# Substitutions in a minibinder against an FMN reductase

The surface covered by this binder lay on an FMN reductase from Beutenbergiaceae and was built from several loops and the adjoining parts of helices. It combined arginines and lysines with a tyrosine, small hydrophobic side chains and glycines. The binder was a helical protein of 66 residues.

Target sequence: MSVVVLSGNPRVGSRTSAVALELARALVAAGVPGGAGDPAGDGEIVAVELADLAGEVLTGGAATTAAREVVAGASLLVVATPVYKGAYTGLLKAFLDTYAEGELGGVPTVALVIAGKDGHLHAGETHLRPVLLEVGAALPAPALALPQRLVGEHAGVLEEWVGRYGALLTASSRAVTSPVAVPA

Starting binder: NEIIEEIKRKMDSPPDFGEFFEDYFVDVRDALKAAGIDKNSPERKRIMDEHEELYDRKYDEYERRQ

A model of the two together, with the target as the first chain:
């Protein structure tokens, strides 16, 4: 099982993807298990960029099927999106719509939104969380909401959030990575 | 100054859908660093405040057209 970053930004290599990777790395450093070790230090984090799938997500292609399996197999999932129309990108919604109700099976998930204005900072909680819950994600921590104007100087925001919720995410991820089977 | 004018030109003719707004403050901060403007100076604060006001106005215009 791997830590997976899912970016809903329609731009490959976006600031959304970069921030999500930084958050995932900070969570691994805080104790979230990353699966099999990699000498490179971040080989345990898999990035799924939905921009790469924009041409096939609605019709169901092999790359979309593979991405669905990677996301569903995560030990921790970071779902990151710019706030479009007060919520999230249509591209992210199209990908999430490929899952049946409950299909993610309780994958521990962090919602990360980057909002162009402060009035949209609630979008992770009010709009993204309900969709993620419907497809079966578990969201033990509040969404991380990052104002766009802080991107590039956001390290303190990530550090504070991980300080508050990192232990909770670590426990949640350990529960799915190495579930305790106690014989009756 | 020249840094501000370049960024303002981009805002008048953004190259693509939403992409410029994602890079805006990163570009401003990179330009200020390249210009040697001290991180905590009153000059940097004034420039950043001006750009926040400009960004908010342009972002609202963009949202109304979407």

All structures and binding outcomes described here were computed, not measured. Each mutant was made from the best design so far, called the reference, and compared with it. The first reference was the starting binder, which had no reliable pose on the target.

## Glu19 to Asp and Asp23 to Gln

Given these substitutions in the binder's second helix, predicted binding dropped. One shortened an acid and the other removed a charge, but neither design docked convincingly, so no contact explained the drop.

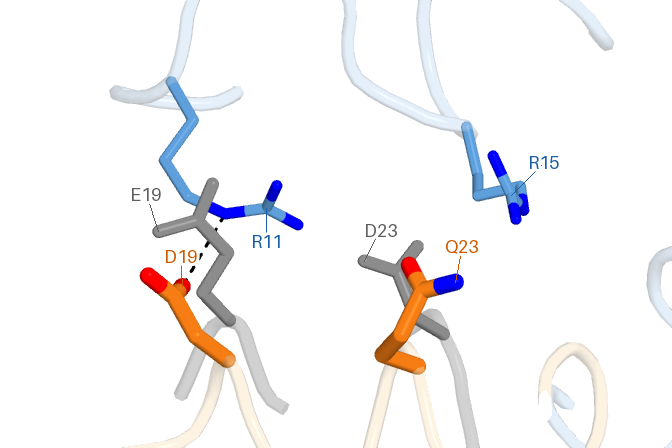
Glu19 to Asp and Asp23 to Gln near target Arg11 and Arg15, with old side chains in gray, new ones in orange and target residues in blue. Throughout, dashed lines are the polar contacts of just the one model drawn; the discussion ignores those that don't recur across predictions.

## Asp23 to Glu and Arg29 to Tyr

Modeling suggested that the binder lost affinity with this pair. It lengthened an acid and traded a positive charge for an aromatic ring, again without a trustworthy pose to interpret.

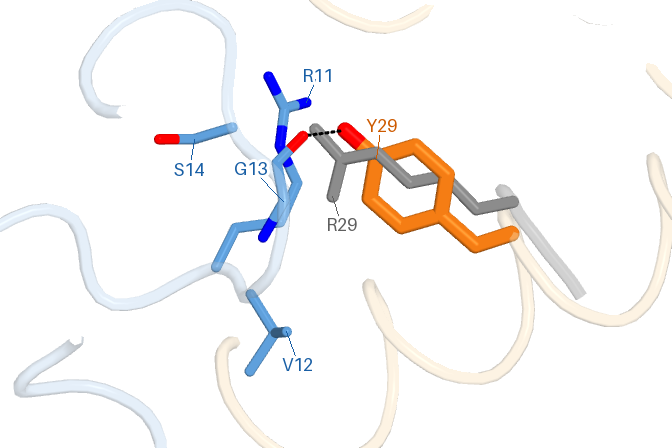
Arg29 to Tyr, with the old binder laid onto the new pose, beside target Arg11, Val12, Gly13 and Ser14.

## Glu22 to Asp, Val26 to Ile and Arg29 to Gln

The predicted advantage went to the reference. These substitutions fell along one face of the second helix, but the binder's placement stayed uncertain and their effects could not be separated.

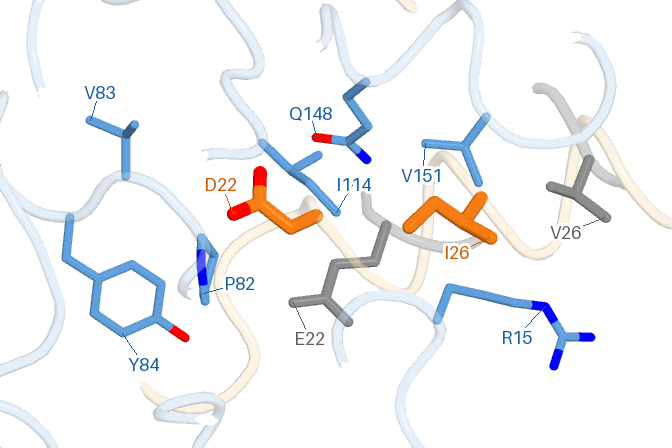
Glu22 to Asp and Val26 to Ile, with target residues including Arg15, Tyr84, Gln148 and Val151.

## Gln66 to Lys

Predicted binding was about level. The new lysine, at the binder's C-terminus, only grazed target Lys85, a like charge with little to offer it. The starting binder remained the reference.

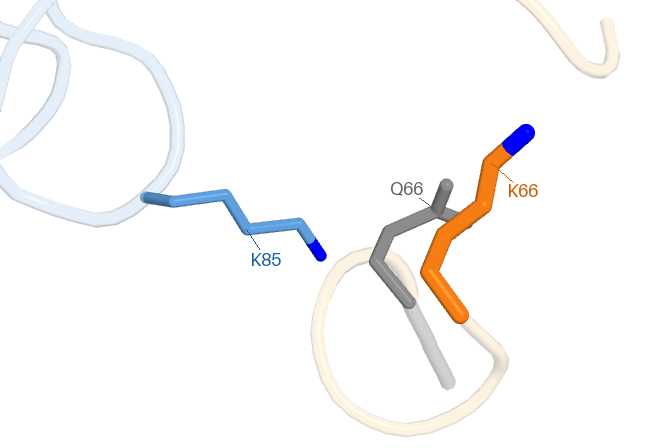
Gln66 to Lys beside target Lys85.

## Tyr55 to Phe

The modeled association seemed to hold when this third-helix residue lost its hydroxyl. The pose was still unresolved, and the substitution was not kept.

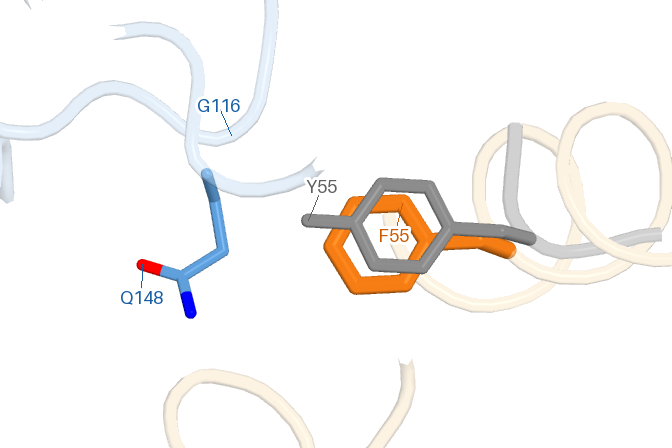
Tyr55 to Phe near target Gly116 and Gln148.

## Gly18 to Arg, Leu32 to Ala and His51 to Phe

This combination yielded a far tighter predicted binder, now with a credible pose. Binder Arg18, in the second helix, lay against target Tyr84, while Ala32 and Phe51 made no consistent target contact.

Arginine offers a long chain and a flat guanidinium group that suit an aromatic ring, and replacing glycine may also have steadied the helix. The other substitutions could have acted through the binder's fold, so none could claim the gain alone. This mutant became the reference.

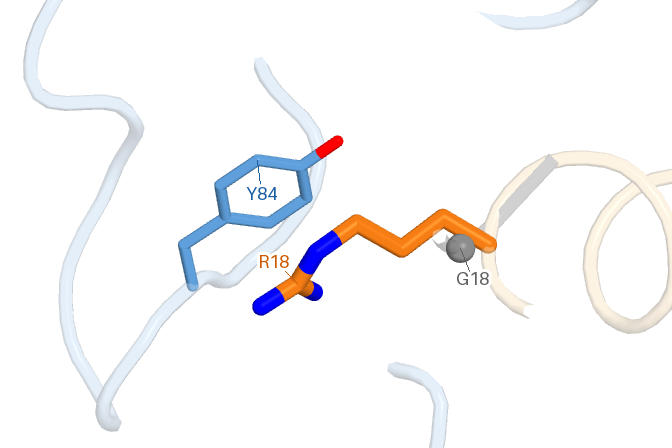
Gly18 to Arg beside target Tyr84.

## Glu19 to Lys and Glu63 to Asp

Predicted binding fell steeply, and the pose became unreliable. In the reference, binder Glu19 had formed a salt bridge with target Arg11, and Glu63, in the third helix, another with target Lys117. Reversing the first charge probably introduced repulsion, while shortening the second acid may have left its partner out of reach.

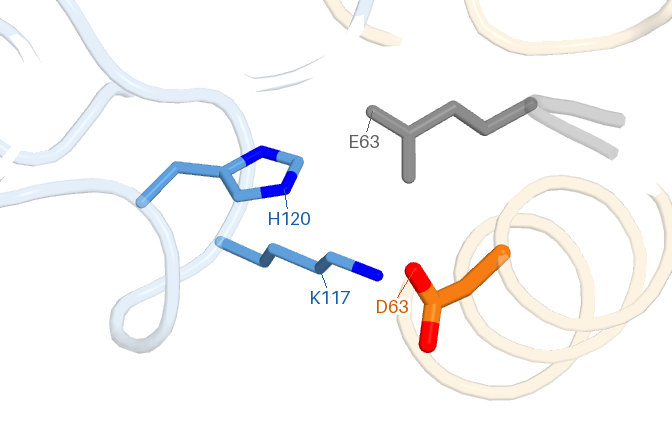
Glu63 to Asp, superposed on the reference pose, with target Lys117 and His120.

## Asp16 to Asn and Phe21 to Glu

The binder gained affinity in the model. Its loop residue 16 had no persistent target contact in either form, and residue 21 only brushed target Gln148 before and after.

The differences appeared elsewhere. Binder Glu22 now packed against target Arg11 and Arg15 and hydrogen-bonded to the Arg15 backbone. Binder Tyr55 lost its hydrogen bond to the backbone of target Gly116, and Glu63 lost its bridge to target Lys117. A small reseating that favored the second helix may have accounted for the gain. Both substitutions were carried into the new reference.

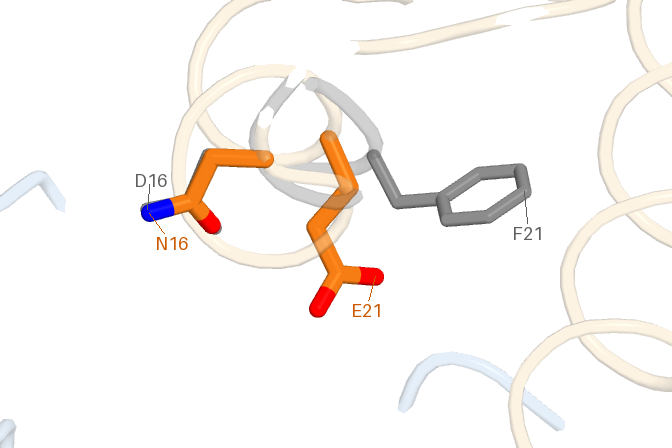
Phe21 to Glu and Asp16 to Asn, with no target residue close enough to be drawn.

## Glu19 to Pro, Phe25 to His and Arg29 to Glu

The reference won this predicted comparison by a wide margin, and the mutant had no dependable pose. Binder Glu19 had rested against target Arg11, and Phe25 against target Gln148 and Arg149. Binder Arg29 had donated hydrogen bonds to the backbone of target Arg149 and Val151 and paired with target Glu153.

Glutamate could not supply those bonds and would face another acid. Histidine offered a smaller, more polar ring, and proline could have distorted the helix. Any of these might have been enough.

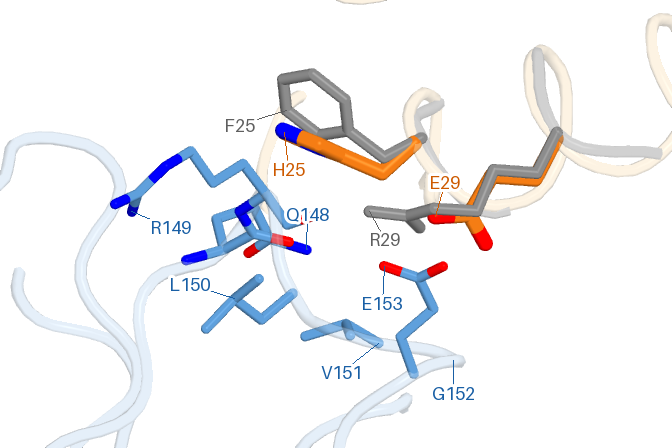
Arg29 to Glu and Phe25 to His, superposed on the reference pose, with target Gln148 through Glu153.

## Ser13 to Ala

Computed binding went sharply down, although this binder loop residue had no stable target contact in either form. Binder Phe25 and Tyr55 both lost their packing against target Gln148, while Glu21 gained contact with target Gly116 and Tyr55 regained its hydrogen bond there. The serine hydroxyl may have helped shape the loop that set the helices in place, but the contacts did not establish that.

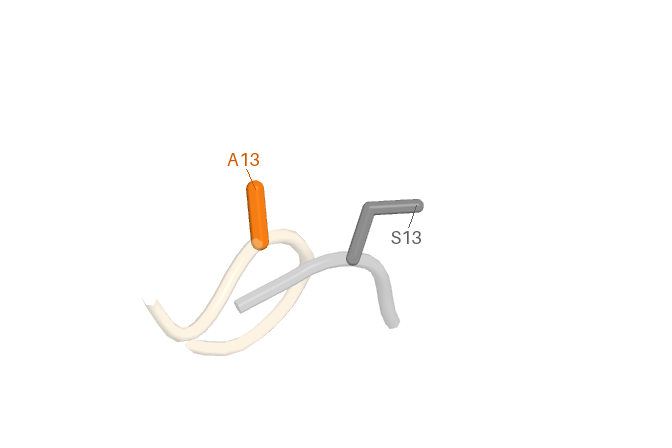
Ser13 to Ala, with no target residue within drawing range.

## Asp23 to Gln and Phe25 to Tyr

The modeled association seemed to deteriorate severely. Binder Asp23 had formed a salt bridge with target Arg15, where Gln23 made only a hydrogen bond. Tyr25 kept the ring's packing against target Gln148 and Arg149.

Elsewhere, binder Glu22 lost its packing on target Arg11 and Tyr55 its packing on target Gln148, though binder Asp56 gained a bridge to target Lys117. Losing the charge beside Arg15 was a plausible cause, but the added hydroxyl could also have shifted the fit.

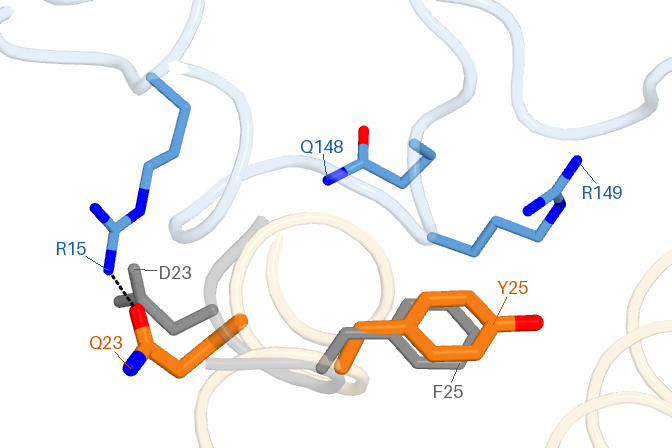
Phe25 to Tyr and Asp23 to Gln with target Arg15, Gln148 and Arg149.

## Tyr24 to Phe

Removing this hydroxyl yielded a looser predicted binder. Neither ring touched the target consistently, yet nearby binder Glu22 lost its packing and salt bridge with target Arg11. Tyr24 may therefore have helped position the second helix indirectly.

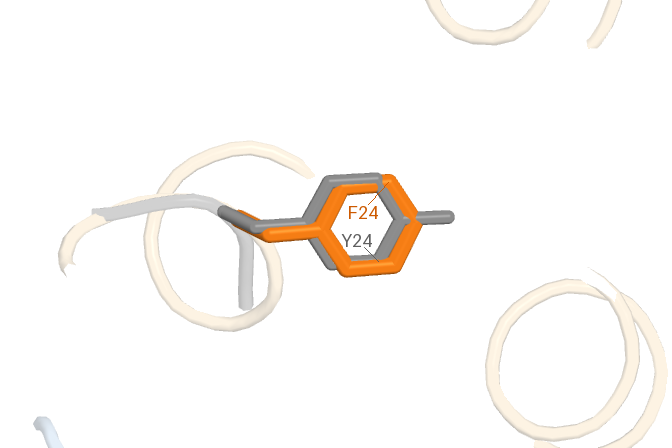
Tyr24 to Phe, with no target residue near enough to show.

## Arg18 to Phe, Val26 to Tyr and Arg29 to Lys

Given these substitutions, predicted binding dropped heavily and the pose was no longer credible. Binder Arg18 had lain on target Tyr84, and Val26 had fitted against target Arg15 and Val151, where tyrosine may have been too bulky. Lys29 kept the positive charge but lacked the broad guanidinium group with which Arg29 had engaged both the target backbone and Glu153. The individual costs remained unknown.

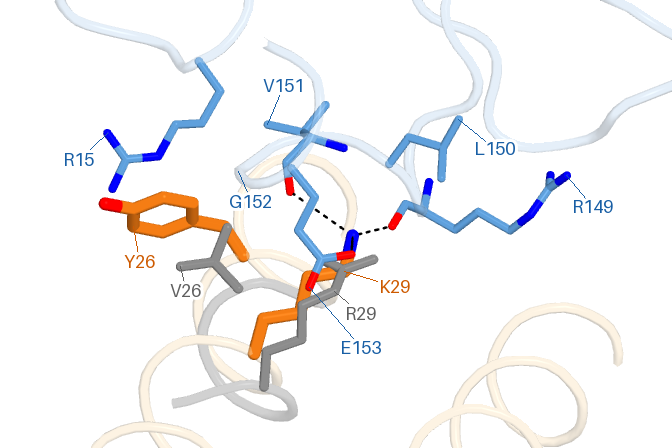
Arg29 to Lys and Val26 to Tyr with target Arg15 and Arg149 through Glu153.

## Glu19 to Ser and Tyr59 to Ile

Modeling suggested a large loss of affinity, with no well-defined pose. Binder Glu19 had contacted target Arg11, and Tyr59, in the third helix, had covered target Gly116 and Lys117. Serine gave up both reach and charge, and branched isoleucine was probably a poor substitute for a flat ring over a glycine.

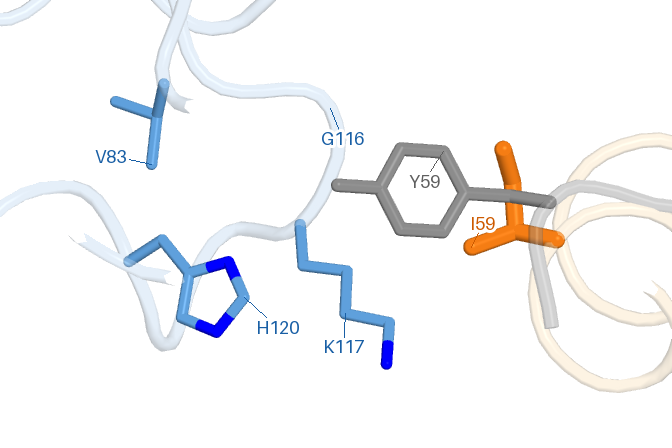
Tyr59 to Ile with target Val83, Gly116, Lys117 and His120.

## Glu21 to Asp, Asp23 to Tyr and Glu63 to Leu

The predicted advantage lay overwhelmingly with the reference, and the mutant could not be placed reliably. Binder Glu21 had only skimmed target Gln148, but Asp23 had paired with target Arg15, and Glu63 by now with target Lys85. Removing acidic partners from both helices seemed the likeliest explanation.

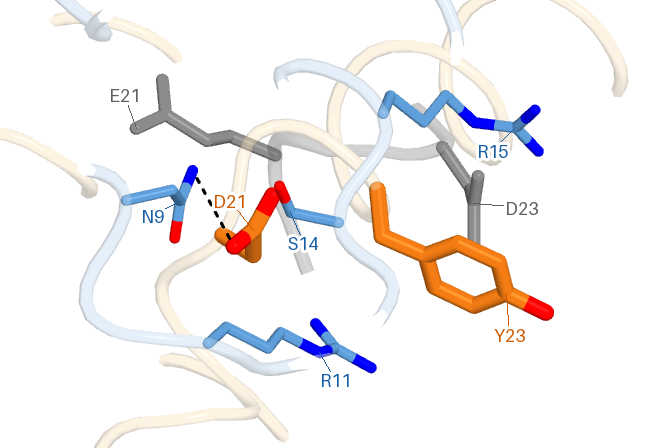
Asp23 to Tyr and Glu21 to Asp with target Asn9, Arg11, Ser14 and Arg15.

## Asp12 to Glu

Predicted binding went up. Neither acid, in the binder's first helix, made lasting contact with the target, so the contacts did not explain the gain. Glutamate generally favors helices more than aspartate does and may have stabilized the fold. This mutant became the reference.

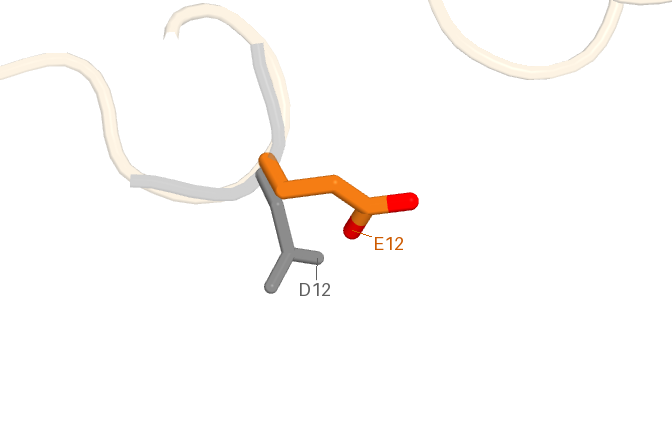
Asp12 to Glu, with no target residue close enough to appear.

## Glu19 to Trp and Phe25 to Leu

The modeled association seemed to weaken drastically, and the pose became uncertain. Tryptophan could not preserve binder Glu19's salt bridge with target Arg11. Leucine remained hydrophobic but lacked the flat face that Phe25 had presented to target Gln148 and Arg149. Either loss could have contributed.

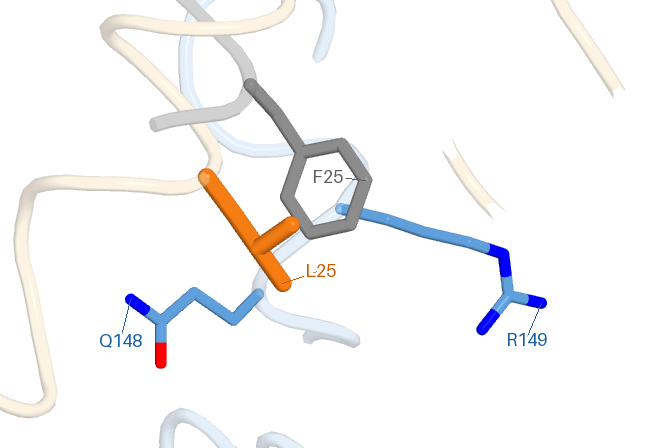
Phe25 to Leu with target Gln148 and Arg149.

## Glu63 to Ile

This substitution yielded a much looser predicted binder with no reliable pose. It removed the salt bridge between binder Glu63 and target Lys85. Coming alone, it showed that this position mattered in the model, probably because a long acid could reach the lysine.

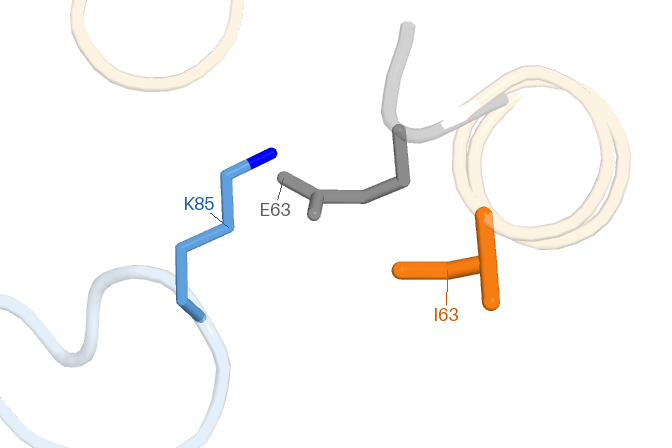
Glu63 to Ile beside target Lys85.

## What the predictions favored on this surface

The best design was the Asp12 to Glu mutant, which also carried Asp16 to Asn, Gly18 to Arg, Phe21 to Glu, Leu32 to Ala and His51 to Phe. It had a confidently modeled interface and was predicted to bind far better than the starting binder.

Final binder: NEIIEEIKRKMESPPNFREFEEDYFVDVRDAAKAAGIDKNSPERKRIMDEFEELYDRKYDEYERRQ

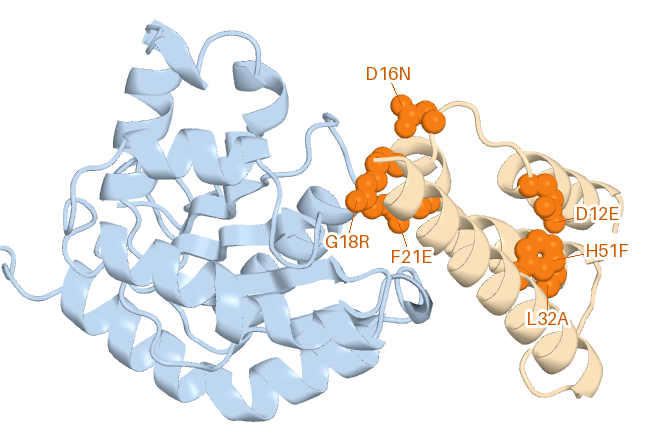
The final complex, with the target in pale blue, the binder in pale orange and side chains that differ from the start as orange spheres.

The predictions favored acids facing the target's basic residues. On the binder's second helix, Glu19, Glu22 and Asp23 engaged target Arg11 and Arg15, with Glu22 also hydrogen-bonding to target Asn9. On the third, Glu52, Asp60 and Glu63 paired with target Arg149, Lys117 and Lys85, respectively, although positions 52 and 60 were never varied.

Among these charges, the favored binder placed aromatic rings at 25, 55 and 59 against target Gln148, Arg149, Gly116 and Lys117, and a compact valine at 26 against target Arg15 and Val151. Binder Arg18 lay on target Tyr84, and Arg29 met the target backbone and Glu153.

The predictions argued against neutralizing or reversing the interface acids, replacing the rings with aliphatic side chains, or enlarging position 26, though most of that evidence came from combined substitutions. They also favored keeping binder Ser13 and Tyr24, where removing a hydroxyl lowered predicted binding even without a consistent target contact.